# Side-chain edits in a minibinder against nucleoside 2-deoxyribosyltransferase

The surface covered by this 65-residue minibinder lies near the C-terminus of nucleoside 2-deoxyribosyltransferase from a Chloroflexota bacterium. It comprises an exposed strand, neighbouring loops and a helix on which small nonpolar side chains sit among charged ones. All structures and effects on binding are computed judgements of a modelled interface, and none is measured.

Target sequence: MKVYLAARFTRRKEMQAYAEELIALGHGVTARWVTGPPQSSHHPDQVSGHSLAYEERVSVEDLKDVADADCIICFSEQPRETNTRGGRHVEFGLAVAADKRIILVGPRENVFHFLPVVENFRDWAALRKLLGAERAAAR

Starting binder sequence: MPKYRNFREYLLAEGLITEAQAEELFGPAIEADEPFYDDLKRNVERRAKALGISPEEFFRLVLAQ

Predicted starting complex, target first:
Amino acid sequence: MKVYLAARFTRRKEMQAYAEELIALGHGVTARWVTGPPQSSHHPDQVSGHSLAYEERVSVEDLKDVADADCIICFSEQPRETNTRGGRHVEFGLAVAADKRIILVGPRENVFHFLPVVENFRDWAALRKLLGAERAAAR
Amino acid sequence: MPKYRNFREYLLAEGLITEAQAEELFGPAIEADEPFYDDLKRNVERRAKALGISPEEFFRLVLAQ
């Protein structure tokens, strides 16, 4: 599968580790915000110099990366978390509308996370076990 | 008529997993129903169907990971 990773930006390092595990399982990762070099990502230490043109470019890139994926893995936050930008919810909605495989890791944050199509997992370890089993069964 | 409250309880009662495997799959035991207990069942059944194998065989592969 080609996989897009959707999460709050402060979890970028965590997503990089998961991207490595996905690649080891034979998947591709389309999320340039995770796997790209610092100048092509939403890296926090570049925010102070960011222009409107930069934000326009990275937002277009993120939408294209979602469109190119077969599957989205969305990482939720605790319901009371208030300091997120929310772009991951837009990416979730676009993937649902395009009939992609929808995986949610963590608690359901909103009513759309209850959609029957959503594969919800408690944590990454639980998801990794299922993805590993899928690879084993494909042999 | 007795039904298991969730997938975790079913697997333990049927001797299909150990307490240690249950903790690995579902996390620490809790007194209340946890939504993730039945999510795993639905996820296994959906993927087994898509792969064309029985849910029992696919679950064995999950346990082996």

Binder helix 3 runs along the target strand at Glu119 to Phe121. Binder helix 4 rests on the target helix around Leu130 and Ala133, and helix 2 reaches target Lys129.

## Trial 1. N43Y+R60A

For the N43Y+R60A variant, the interface is predicted to bind far worse, and no reliable pose emerges. Binder Asn43 originally lies against target Glu119 and Phe121 and hydrogen-bonds to the backbone of Asn120, whereas binder Arg60 has no lasting target contact. A bulky tyrosine may not fit the asparagine's place, although the edits are not separated.

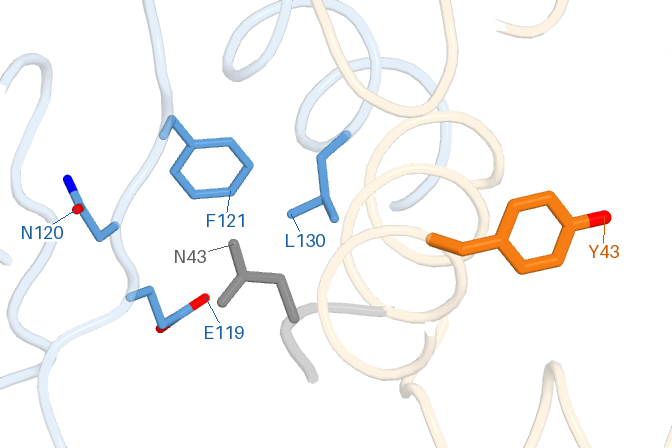
N43Y, overlaid on the earlier pose, near target Glu119, Asn120, Phe121 and Leu130, with the old side chain gray, the new one orange and target residues blue. Here and below, any dashes link polar atoms that lie close in one sampled model; a bond that most other predictions lack is treated as absent in the text.

## Trial 2. N43Y+V44A

The N43Y+V44A variant is predicted to be a far weaker binder than the best design so far, again without a dependable pose. Besides removing the amide of binder Asn43, it shortens the adjacent Val44, which only grazes target Leu130. The shared tyrosine is a natural suspect, but the alanine may also contribute.

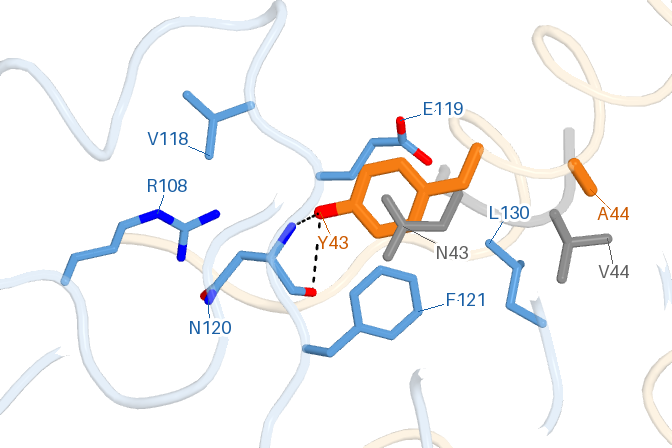
N43Y+V44A with target Arg108, Val118, Glu119, Asn120, Phe121 and Leu130.

## Trial 3. F26A

Our model suggests that F26A severely hinders recognition of the target, leaving the binder's placement uncertain. Binder Phe26, in helix 2, makes only marginal contact with target Arg122, too little to explain the result. Its ring may instead support the binder's own fold.

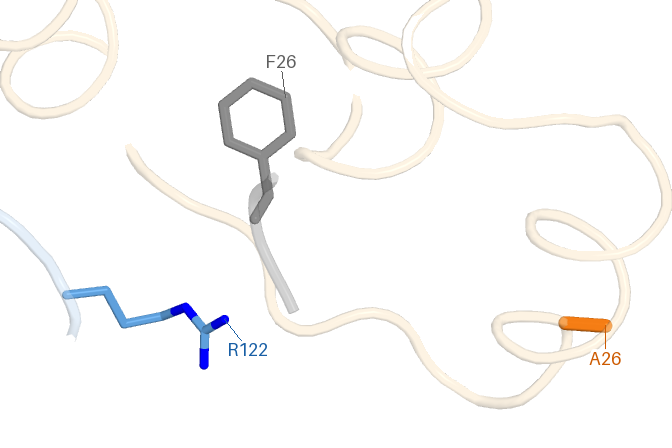
F26A, overlaid on the earlier pose, beside target Arg122.

## Trial 4. F58M

With F58M, the interface is predicted to bind better. Like the phenylalanine it replaces in helix 4, binder Met58 lies against target Leu130, Ala133 and Glu134. Nearby, binder Val62 shifts its packing from target Lys129 to Leu130. A flexible, unbranched side chain plausibly lets the two helices settle together more comfortably than a rigid ring does. F58M is carried forward.

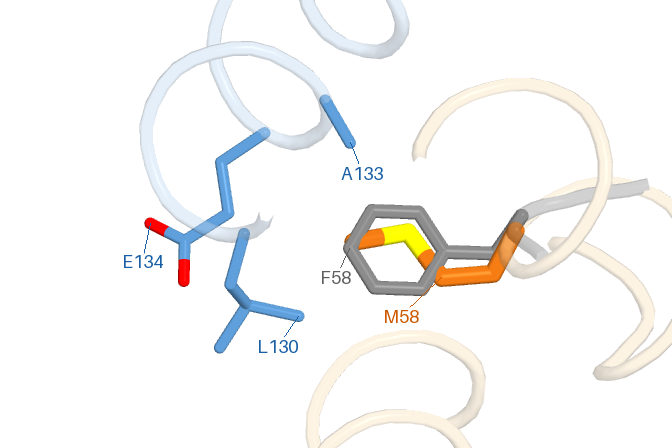
F58M against target Leu130, Ala133 and Glu134.

## Trial 5. E24W+F26D

The E24W+F26D variant is expected to be much weaker than the best design so far, and its pose is unresolved. In that design, binder Glu24 packs and forms a salt bridge with target Lys129, while the backbone of binder Phe26 hydrogen-bonds to target Arg122. Tryptophan cannot supply the salt bridge, and aspartate puts a charge where a ring may be needed for folding. Either could be responsible.

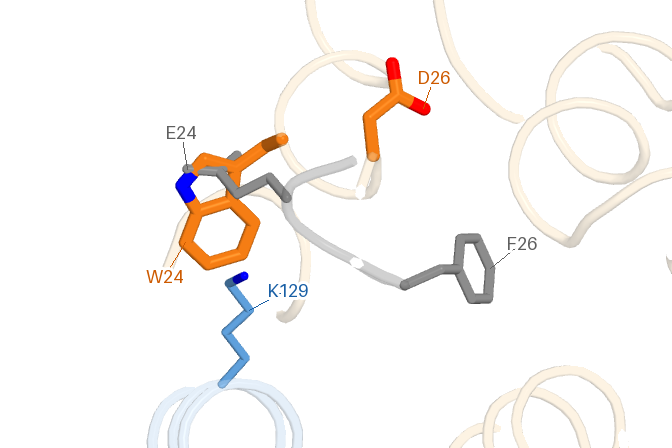
E24W+F26D near target Lys129.

## Trial 6. F36L+R47K

The model suggests that F36L+R47K strongly hinders recognition. In helix 3, binder Phe36 covers target Gly106, Asn120, Phe121 and Arg122, but leucine keeps no stable contact there. Binder Lys47 exchanges the arginine's salt bridge with target Glu119 for one with Glu134 and stops packing against Arg101 and Leu130, while staying near the positive charge of Arg101. Binder Arg46, Leu51 and Met58 also lose packing. Both replacements seem to have too little reach, though their shares are unknown.

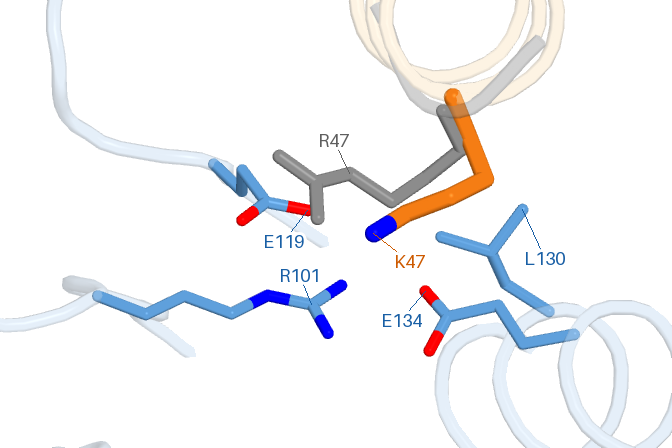
R47K among target Arg101, Glu119, Leu130 and Glu134.

## Trial 7. E24K+D33S

For E24K+D33S, predicted binding is far worse, with no trustworthy pose. Lysine at binder position 24 would face target Lys129 with a like charge where glutamate forms a salt bridge. Serine replaces binder Asp33, which leans on target Arg122 from helix 3. Both edits remove an acid beside a basic target residue, a plausible joint explanation.

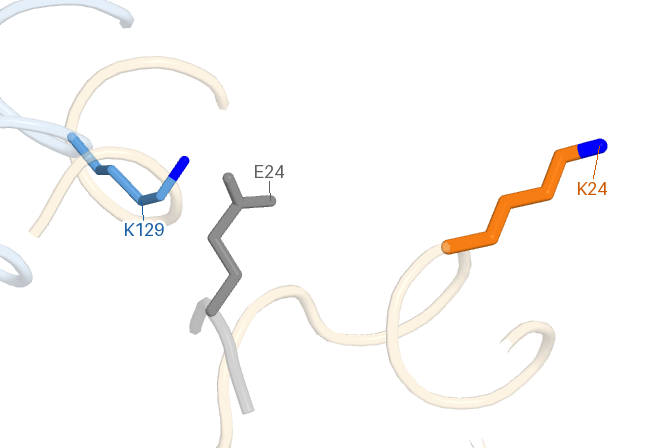
E24K, overlaid on the earlier pose, beside target Lys129.

## Trial 8. E24D+L25F

The E24D+L25F variant is predicted to be a weaker binder than the best design so far. Binder Asp24 retains the salt bridge to target Lys129 but loses the glutamate's packing against it. Binder Phe25 now presses on that lysine, where leucine only skimmed target Ala126 and Lys129. Keeping the charge pair is evidently not enough; the shorter acid or the larger ring may fit less well.

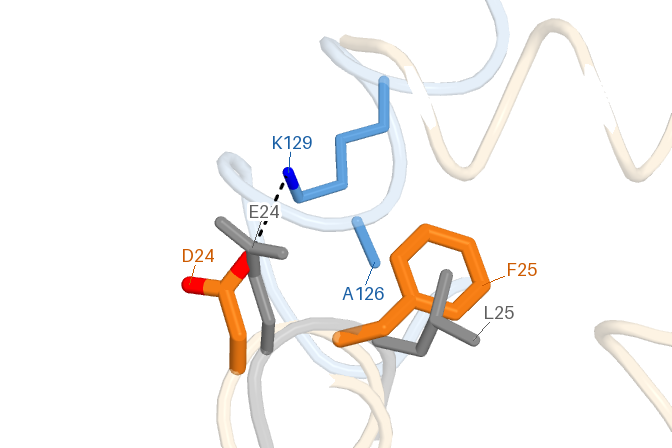
E24D+L25F beside target Ala126 and Lys129.

## Trial 9. I53Y

Our model suggests that I53Y leaves recognition essentially unchanged. Binder Ile53, in the loop before helix 4, scarcely reaches target Ala137. Tyrosine packs against that alanine and hydrogen-bonds to its backbone, but binder Met58 loses contact with target Leu130. A gain at the rim may be offset by this central loss, and the edit is not kept.

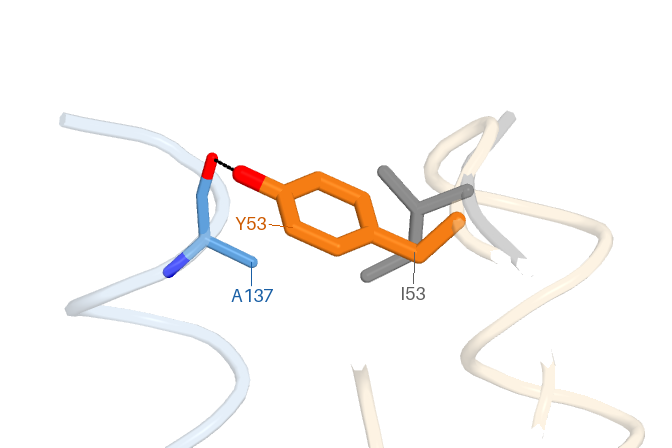
I53Y beside target Ala137.

## Trial 10. V44A

With V44A alone, the interface is predicted to bind far worse. Valine and alanine at this binder position both just brush target Leu130, so the contacts do not explain the drop. The valine may brace helix 3 within the binder. This result also means that the outcome of trial 2 cannot be assigned to N43Y alone.

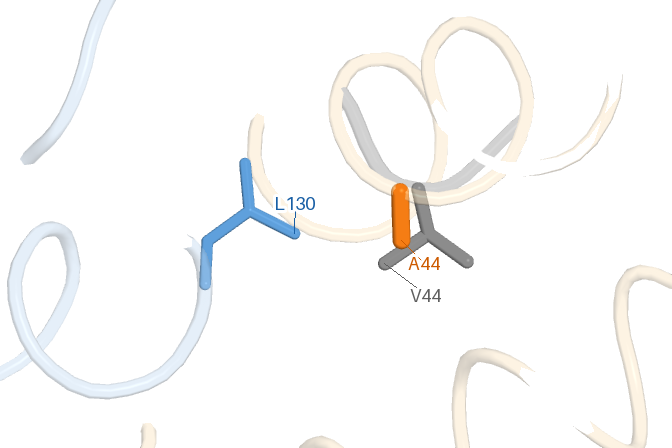
V44A near target Leu130.

## Trial 11. Q65K

The Q65K variant is expected to bind more weakly than the best design so far. The binder's terminal Gln65 rests on target Lys129, Gly132 and Ala133, whereas lysine makes no persistent contact. A neutral amide probably lies more easily on this shallow patch than a positive charge does so close to target Lys129.

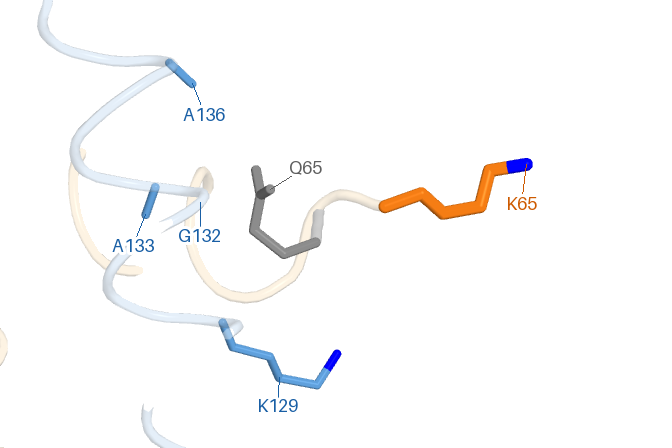
Q65K near target Lys129, Gly132, Ala133 and Ala136.

## Trial 12. E24D+L51W

The model suggests that E24D+L51W greatly impairs recognition. Binder Asp24 again keeps only the salt bridge to target Lys129. In helix 3, binder Trp51 extends the leucine's contact with target Glu134 to Ala137 and Ala138, but binder Met58 loses its packing on target Leu130 and Glu134. The large ring may wedge the helices apart, although the aspartate could share the cost.

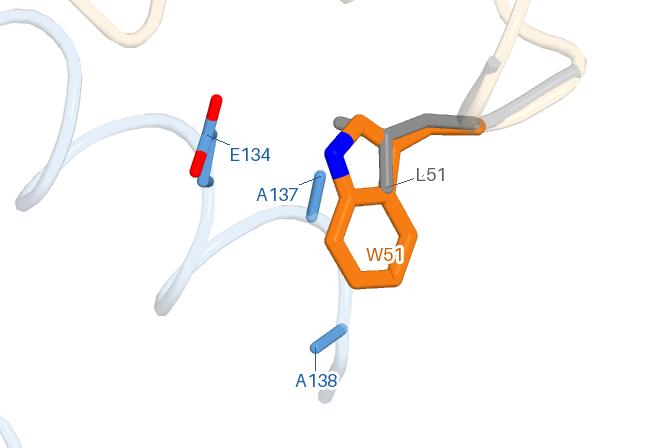
L51W against target Glu134, Ala137 and Ala138.

## Trial 13. N43L

For the N43L variant, binding is predicted to be far worse, and the binder cannot be placed with confidence. Leucine is close to asparagine in size, but its side chain cannot hydrogen-bond to the backbone of target Asn120. This single edit shows that binder position 43 is sensitive in its own right, and suggests that the polar amide matters beyond filling space.

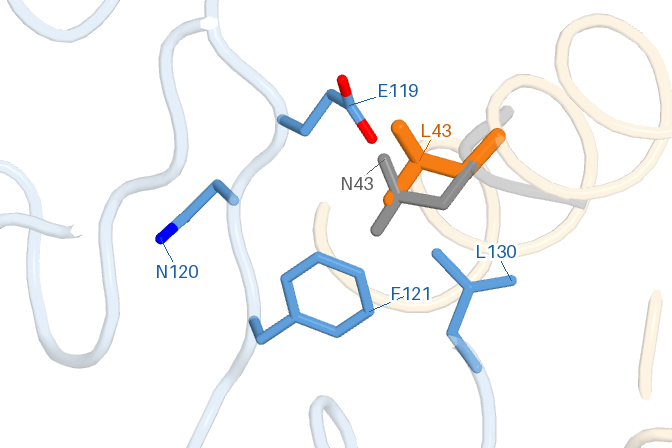
N43L near target Glu119, Asn120, Phe121 and Leu130.

## Trial 14. N43P+V44Y

The N43P+V44Y variant is predicted to be far weaker than the best design so far and has no convincing pose. Proline removes the binder's hydrogen bond to target Asn120 and is likely to distort helix 3. Tyrosine may crowd the space where binder Val44 lightly meets target Leu130. Both positions have already proved sensitive to single edits.

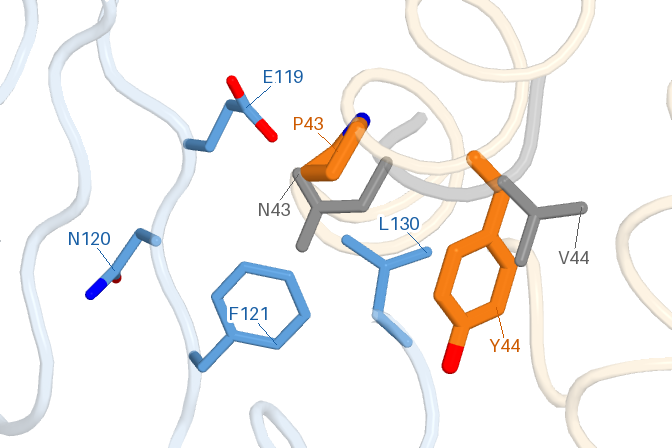
N43P+V44Y near target Glu119, Asn120, Phe121 and Leu130.

## Trial 15. D33N+F36Y

Our model suggests that D33N+F36Y enhances recognition. Binder Asn33 packs against target Arg122 as the aspartate did, so a negative charge appears dispensable here. Binder Tyr36 keeps the ring's contacts with target Gly106, Phe121 and Arg122 but gives up Asn120. No new contact explains the gain, though a hydroxyl may suit this partly polar surface. Neither edit can be credited alone, and both are carried forward with F58M.

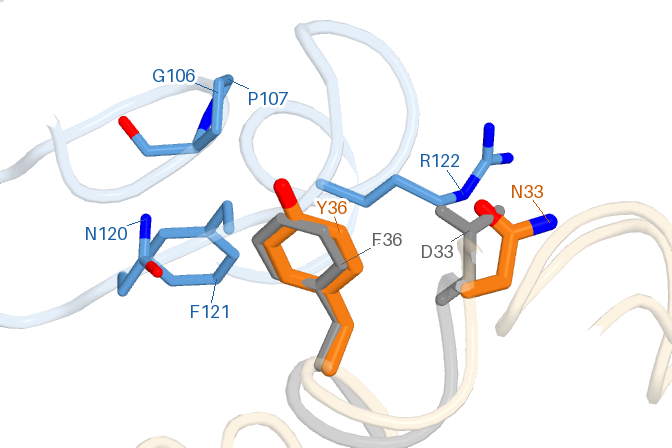
D33N+F36Y with target Gly106, Pro107, Asn120, Phe121 and Arg122.

## Trial 16. L51F+V62I

With L51F+V62I, the interface is predicted to bind far worse. Binder Phe51 spreads beyond target Glu134 to Ala137 and Ala138, much as tryptophan did, while binder Ile62 keeps the valine's contacts with target Leu130 and Ala133. Along helix 3, binder Asn33, Asp39 and Arg46 lose packing on target Arg122, Asn120 and Glu119, respectively. Added bulk at either edited position may tip the binder away from the strand.

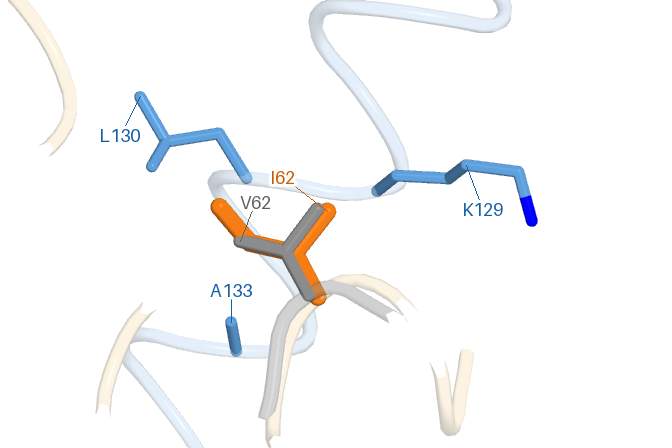
V62I near target Lys129, Leu130 and Ala133.

## Trial 17. E23D

The E23D variant is expected to be a weaker binder than the best design so far. Binder Glu23, in helix 2, is just within reach of target Arg122, and the shorter aspartate has no regular contact. Binder Arg46 gains a hydrogen bond to the backbone of target Val117, while binder Asp39 loses packing on target Asn120. These small shifts give no clear explanation, though aspartate's lower helix propensity may contribute.

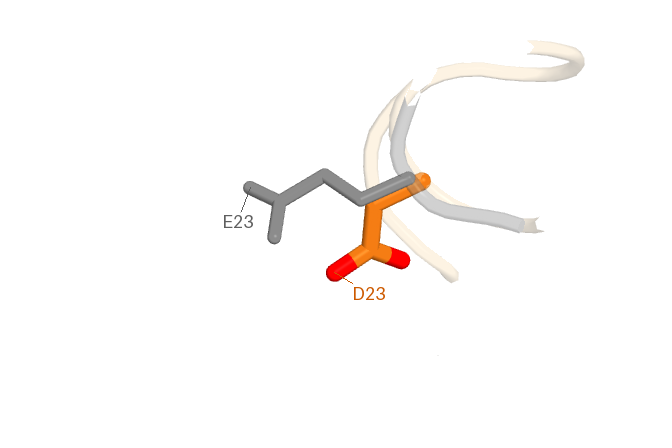
Close-up of E23D, with no target residue near enough to be drawn.

## Trial 18. R46E+M58F

The model suggests that R46E+M58F hinders recognition. Binder Arg46 hydrogen-bonds to the backbone of target Pro116 and packs on Glu119; glutamate does neither, and binder Arg42 takes over the bond to Pro116. Binder Phe58 meets the same target residues as methionine, but binder Val62 loses target Leu130, reversing the gain in trial 4. That reversal and an acid placed near target Glu119 may both contribute.

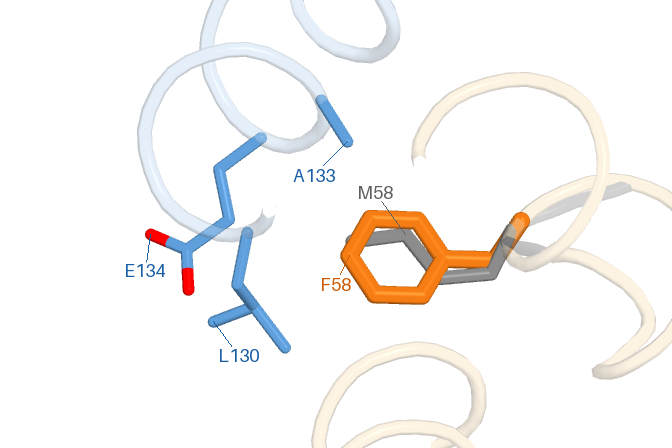
M58F against target Leu130, Ala133 and Glu134.

## The final design and what the target favors

The best design overall comes from trial 15 and carries D33N+F36Y+F58M. It has a confidently modelled interface and is predicted to bind far better than the starting design.

Final binder sequence: MPKYRNFREYLLAEGLITEAQAEELFGPAIEANEPYYDDLKRNVERRAKALGISPEEMFRLVLAQ

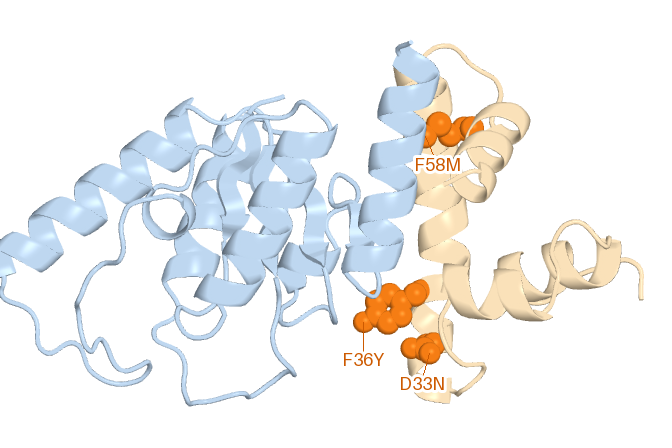
The final complex, with the target pale blue, the binder pale orange and the side chains changed from the start as orange spheres.

Along the target strand and loops, the predictions favor a small amide at binder position 43, where asparagine bonds to the backbone of target Asn120. They also favor an aromatic ring at binder position 36, best as tyrosine together with Asn33. Binder Arg46 and Arg47 provide long, basic side chains around target Glu119, and binder Asp39 pairs with target Arg108, although these roles are not tested singly.

Against the target helix, the predictions favor moderately sized nonpolar side chains: binder Met58 and Val62 over target Leu130 and Ala133, with Leu51 beside target Glu134. Target Lys129 appears best served by glutamate at binder position 24 and neutral glutamine at 65.

The predictions argue against positive charge beside target Lys129, aromatic bulk at binder position 51, and shortening binder Glu23, Phe26 or Val44, which matter despite their slight contacts. Extra contact at the rim brings no predicted benefit in these trials, where it coincides with lost packing elsewhere.